A minibinder for bacterial D,D-heptose 1,7-bisphosphate phosphatase

A tyrosine on an accessible strand marked this site on D,D-heptose 1,7-bisphosphate phosphatase, offering a binder both backbone to pair with and a ring to lean on.

The target sequence was: MRGINKLIILDRDGVINEDSDNFIRSVAEWIPIPGSIEAMARLYHAGYTLAVATNQSGIARGYYSVEELDAMHAKLRGLLAAHGAEIALIAYCPHLGEAQCACRKPKPGMMFDIAQQLGADVTQAVVVGDSLRDWQAAAAAGAGYVQVRTGKGERTLADGRLPADIPVFDNLAHYVDSLL

The starting 75-residue minibinder was: SRHRRRALRLGRLYAELNREFEALNPGKRVSRIELSPSDRDVQVVHFGSGLVMEFFLPQMIKTVRMLERERRARQ

Predicted complex (target, then binder):
Amino acid sequence: MRGINKLIILDRDGVINEDSDNFIRSVAEWIPIPGSIEAMARLYHAGYTLAVATNQSGIARGYYSVEELDAMHAKLRGLLAAHGAEIALIAYCPHLGEAQCACRKPKPGMMFDIAQQLGADVTQAVVVGDSLRDWQAAAAAGAGYVQVRTGKGERTLADGRLPADIPVFDNLAHYVDSLL
Amino acid sequence: SRHRRRALRLGRLYAELNREFEALNPGKRVSRIELSPSDRDVQVVHFGSGLVMEFFLPQMIKTVRMLERERRARQ
């Protein structure tokens, strides 16, 4: 069995694909960050289980449909499949921040639910994120956390609210180089 | 078609496994299950909370079967 205690939970926007302050609204706007697909494939082949936890309030805002989001994730899965790699599950929260749901980061709900579905100990998982909410969700779940500079990462570091001891990497590929 | 029948069979299997999940986790009710229109190996599960999960069925079926075996071995 692929190592259930070797779980990496990735943020989507700013870690896997280029981020946008105006939402990623279509498959054409979903563009991989150079090196991210290859890095994910390296993790998979090293025996890691991959999952994604992403806030997708564009659904609640009416900016794109569940079907368009499904098509973006099929593009992602297709790129990984070309490298012989898989994502076990993608969790997303469609809510606005005002909805007071349990799943939207910085709440840890998606981290717990992903780990439960995979039979993993969430405290052995590592979350890779680009924003304060990613760290807050990981910390609340008791998971490890790694920060990237891509996406909102430089903005998040400049804000100064991350703990000083958080590992920081230029991008997902840089993290994976350090790990493997 | 043969591909459609395979996808429906996988979806039924996963629905059975999701009932196990609900029994173990009261309050995390599945509200809707659908097959991905873009990827026939993917099941999209909408939870009562509004959370959505896209499961890659081949890998998830293996995971759930392993967890079921471990649970039975402890009884």

All structures and outcomes came from computation, not experiment. The binder's third strand paired with target Ala88, Ile90 and Tyr92, between flanking target helices. Each candidate altered the parent sequence, meaning the best design so far. Swapped residues always belong to the binder, and their contact partners to the target.

The first candidate combined Val52Glu and Glu54Leu in the third strand. Val52 had paired with target Tyr92, while Glu54 paired with Ile90 and hydrogen-bonded to His73. The predicted outcome was a large loss of affinity. No reliable pose emerged, perhaps because a charge now faced the ring and a polar contact was gone.

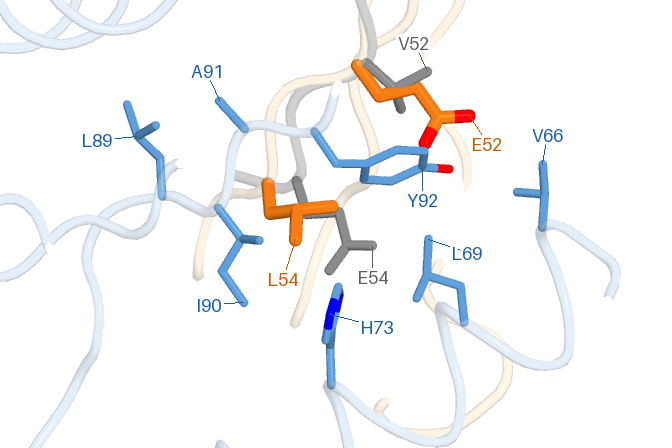
Val52Glu and Glu54Leu are overlaid on the parent pose near target His73 and Tyr92, with old side chains gray, new ones orange and target residues blue. In every panel, a dashed line is a polar contact in that particular model; the text goes by what most predictions agree on, which may be fewer bonds.

Ser36Lys and Met60Asp replaced a loop serine bonded to target Asp70 and a second-helix methionine against Ala88, Gln117 and Leu118. Modelled engagement waned sharply. The binder could not be placed confidently; burying aspartate beside leucine may have been costly.

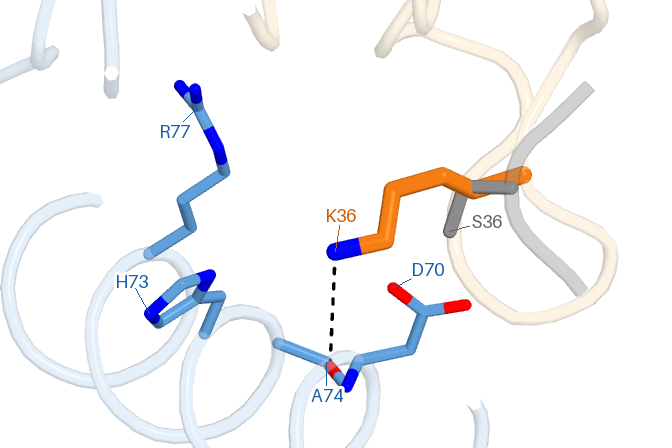
Ser36Lys is shown near target Asp70 and His73.

Asp39Phe and Val52Ile changed a loop residue grazing target Arg77 and the valine on Tyr92. This candidate was predicted to outperform the parent sequence, and both swaps were kept. Phe39 lay against Ala74 and Arg77 while Ile52 preserved valine's contacts, suggesting, without isolating, a benefit from covering the target helix.

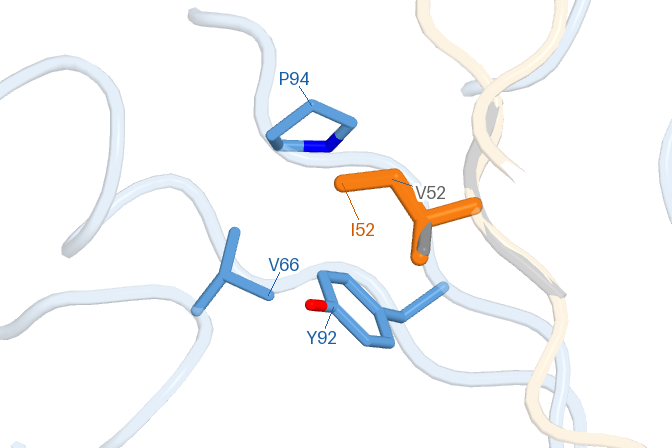
Val52Ile is shown beside target Val66, Tyr92 and Pro94.

Glu34Tyr and Phe56Thr replaced a first-strand glutamate near target Glu67 and a third-strand ring on Glu86. Incorporating them was expected to boost affinity, and both were carried forward. Tyr34 only brushed Val66, and Thr56 kept the backbone bond to Ala88. Relief of charge repulsion may have helped.

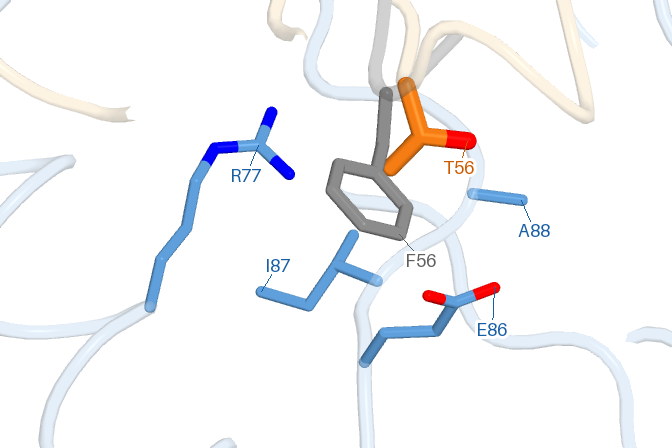
Phe56Thr is shown near target Glu86 and Ala88.

Glu54Asn came with Phe55Arg. Glu54 by now formed a salt bridge with target Arg77, and its neighbour Phe55 rested on Leu89 and Gln117. The prediction was a steep drop in affinity. No dependable pose remained, plausibly because the salt bridge and hydrophobic packing were removed together.

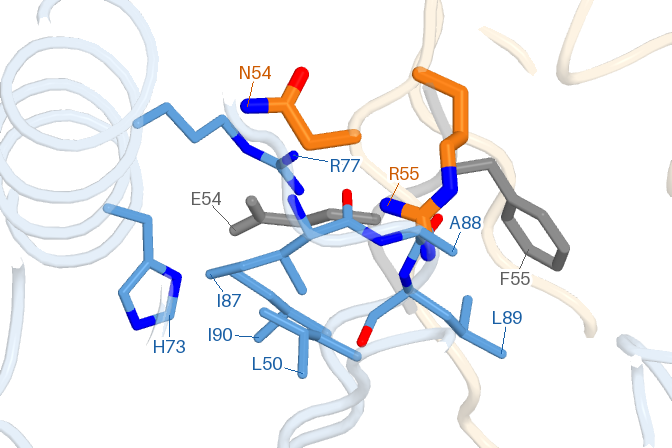
Glu54Asn and Phe55Arg are overlaid on the parent pose near target Arg77 and Leu89.

Phe39Thr and Glu54Lys altered two residues touching target Arg77. Computed engagement weakened greatly. The pose shifted and Thr39 made no lasting contact. Lys54 bridged to Asp70 but lost His73 and Arg77, so the new charge pair apparently could not repay the losses.

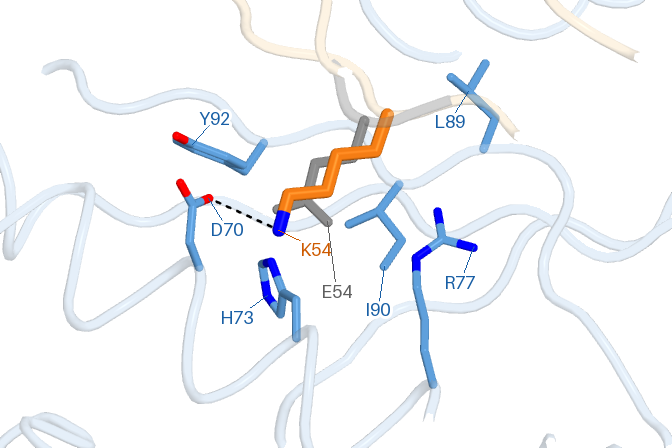
Glu54Lys is shown among target Asp70, His73 and Arg77.

His46Asp and Glu54Arg replaced a second-strand histidine on target Val66 and the glutamate bridging to Arg77. The candidate performed far worse than the parent sequence in the model. It lacked a trustworthy pose, possibly because arginine now faced arginine.

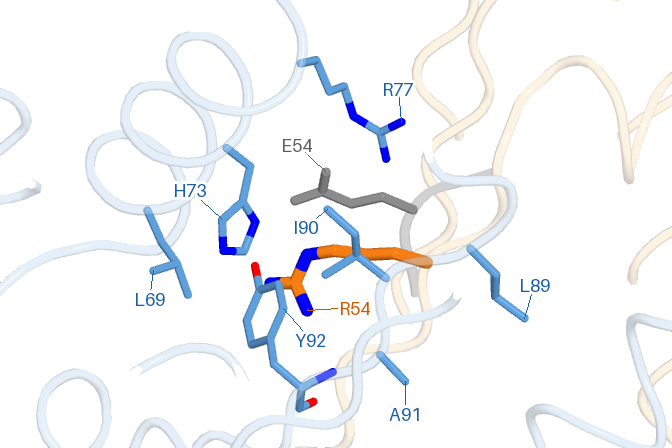
Glu54Arg is overlaid on the parent pose near target His73 and Arg77.

Lys28Asn and Gln59Met changed a loop lysine salt-bridged to target Asp113 and a second-helix glutamine against Ala88 and Leu118. Together they were predicted to reduce affinity. Met59 added Leu89, but Asn28 held no steady contact; the lost salt bridge probably outweighed the extra packing.

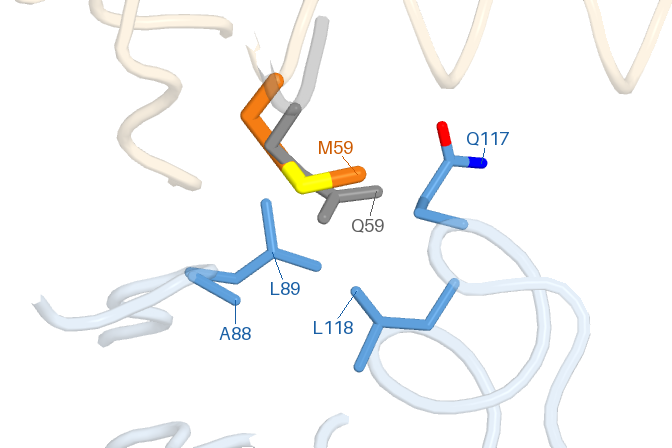
Gln59Met is shown near target Ala88, Leu89 and Leu118.

Ser38His and Thr56Ser altered a loop residue hydrogen-bonded to target Asp70 and the strand residue paired with Ala88. The predicted outcome was essentially unchanged affinity, so the parent sequence stayed. His38 also reached Ala71, but both positions kept their hydrogen bonds, which likely mattered more.

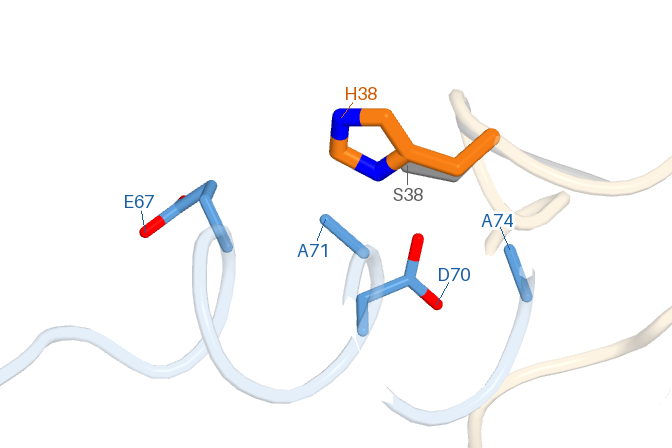
Ser38His is shown beside target Asp70 and Ala71.

Phe21Lys and Leu24Gly replaced a first-helix ring on target Gln117 and a loop leucine without a stable partner. Modelled engagement intensified, and both swaps were kept. Lys21 merely grazed Gln116 and Gly24 made no lasting contact, leaving the gain largely unexplained, although binder Tyr14 acquired a hydrogen bond to Gln117.

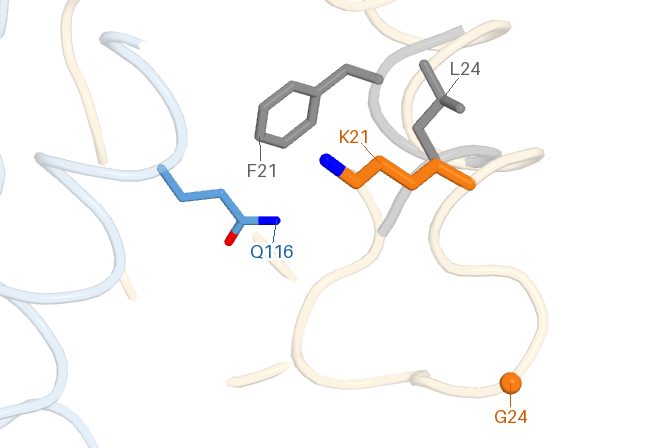
Phe21Lys and Leu24Gly are shown near target Gln116, with the old binder overlaid on the new pose.

Pro37Val and Ser38Asn changed two loop residues resting on target Asp70. The candidate was predicted to perform on par with the parent sequence and was not adopted. Val37 hardly reached Asp70, while Asn38 lost the backbone bond but kept a side-chain bond and added Ala71, perhaps an even trade.

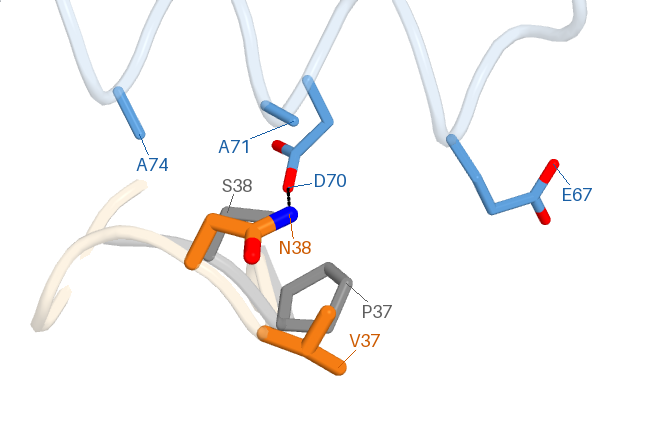
Pro37Val and Ser38Asn are shown near target Asp70 and Ala71.

Glu54Phe and Phe55Arg replaced the glutamate holding target His73 and Arg77 and the ring on Leu89 and Gln117. Incorporating them was expected to reduce affinity severely. No convincing pose formed; exchanging the polar and hydrophobic positions may have mismatched both surfaces.

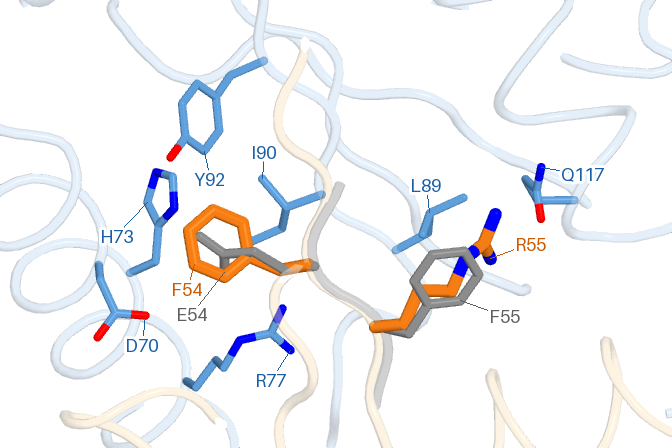
Glu54Phe and Phe55Arg are overlaid on the parent pose near target His73, Arg77 and Leu89.

Glu54Tyr and Thr56Leu changed the strand residues paired with target Ile90 and Ala88. The computed result was a major loss of affinity. With no reliable pose the cause was uncertain, though losing glutamate's polar contacts was again a suspect.

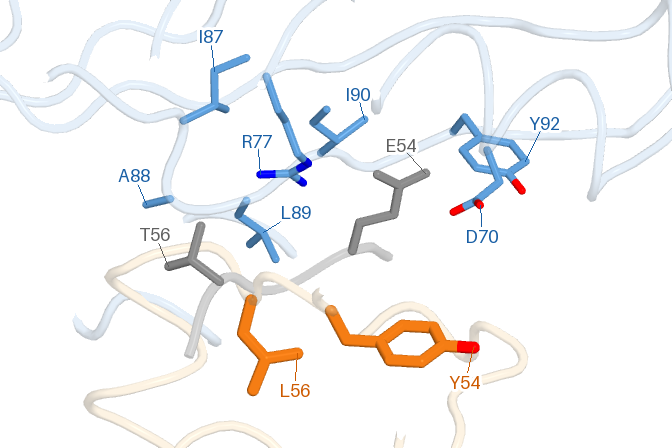
Glu54Tyr and Thr56Leu are overlaid on the parent pose near target Ala88 and Ile90.

Ile52Val and Thr56Phe restored the original residues opposite target Tyr92 and Ala88. Predicted engagement persisted about unchanged, and the parent sequence stood. Backbone pairing survived and Phe56 regained Glu86. This hinted that the earlier gains owed more to Asp39Phe and Glu34Tyr than to their companion swaps.

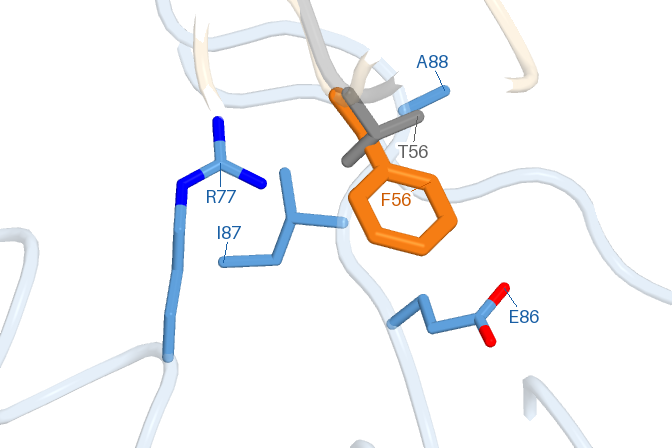
Thr56Phe is shown beside target Glu86 and Ala88.

Ser49Tyr and Met53Tyr replaced a loop serine bonded to target His95 and a strand methionine nestled among Leu89, Ala91, Asp113, Ile114 and Gln117. In the model, this candidate fell behind the parent sequence. Tyr49 added contacts, including a hydrogen bond to Asp113, but Tyr53 lost Ile114. A rigid ring may have fitted that hollow less well than flexible methionine.

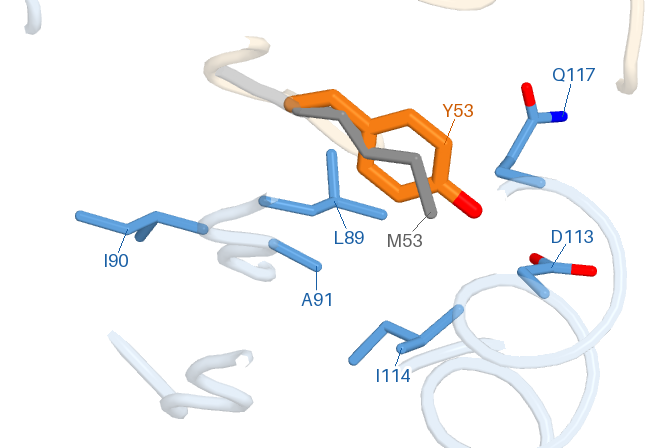
Met53Tyr is shown among target Leu89, Ala91 and Ile114.

Phe39Trp and Met66His changed the ring on target Ala74 and Arg77 and a second-helix residue on Gly119. They were not expected to alter affinity appreciably and were not kept. His66 retained Gly119 and Trp39 extended to Gly78 and Ala81, so phenylalanine perhaps already covered the useful surface.

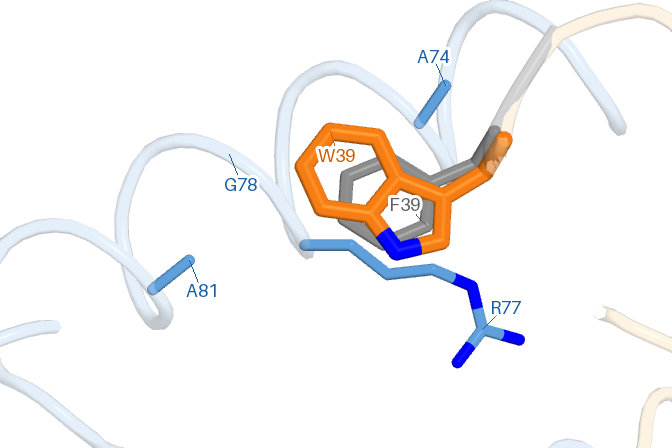
Phe39Trp is shown along target Ala74, Arg77, Gly78 and Ala81.

Pro58Ala and Lys62Arg lay in the second helix, where proline skimmed target Glu86 and lysine had no regular partner. The prediction was little change in affinity, leaving the parent sequence in place. Only Arg62 now brushed Glu86, suggesting that both positions were peripheral.

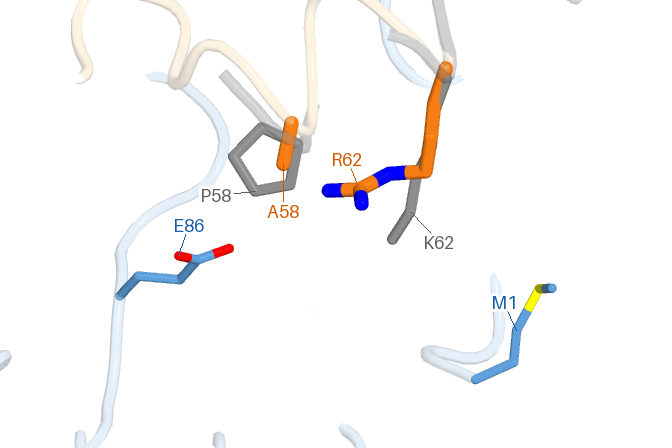
Pro58Ala and Lys62Arg are shown near target Met1 and Glu86.

Ile52Val and Glu54Phe changed the residue on target Tyr92 and the glutamate holding His73 and Arg77. Modelled engagement waned. Strand pairing held, and Phe54 lay against Asp70, His73, Ile90 and Tyr92, but the His73 hydrogen bond and Arg77 salt bridge disappeared. Since valine had been tolerated earlier, losing glutamate was the likelier cause.

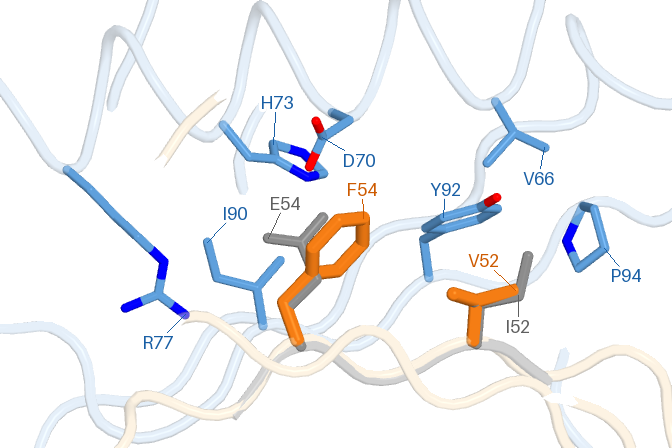
Ile52Val and Glu54Phe are shown near target His73, Arg77 and Tyr92.

The best design, predicted to bind far better than the start, carried Phe21Lys, Leu24Gly, Glu34Tyr, Asp39Phe, Val52Ile and Phe56Thr: SRHRRRALRLGRLYAELNREKEAGNPGKRVSRIYLSPSFRDVQVVHFGSGLIMEFTLPQMIKTVRMLERERRARQ

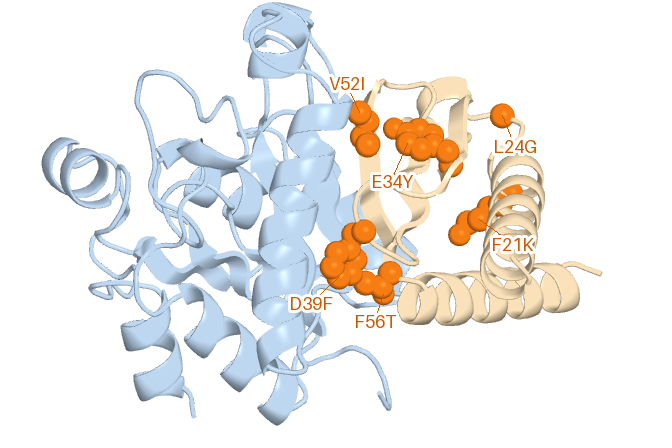
The final complex is shown with the target pale blue, the binder pale orange and changed side chains as orange spheres.

The predictions favored a binder strand whose positions 52, 54 and 56 paired with target Tyr92, Ile90 and Ala88. Binder position 52 accepted valine or isoleucine, and 56 accepted threonine, serine or phenylalanine. Position 54 appeared to need glutamate for target His73 and Arg77, despite nearby Asp70: every candidate replacing it fared worse, although each carried a second swap.

Around that strand, the favored binders had methionine at 53 and phenylalanine at 55 against target Leu89, an aromatic ring at 39, lysine at 28, and hydrogen bonds from 36 and 38 to target Asp70. The paired swaps argued, more tentatively, against an acid at binder position 34 and against charges at its hydrophobic positions 52, 55 and 60. Extra contacts did not improve predicted affinity when they came at the expense of a salt bridge or a well-fitted side chain.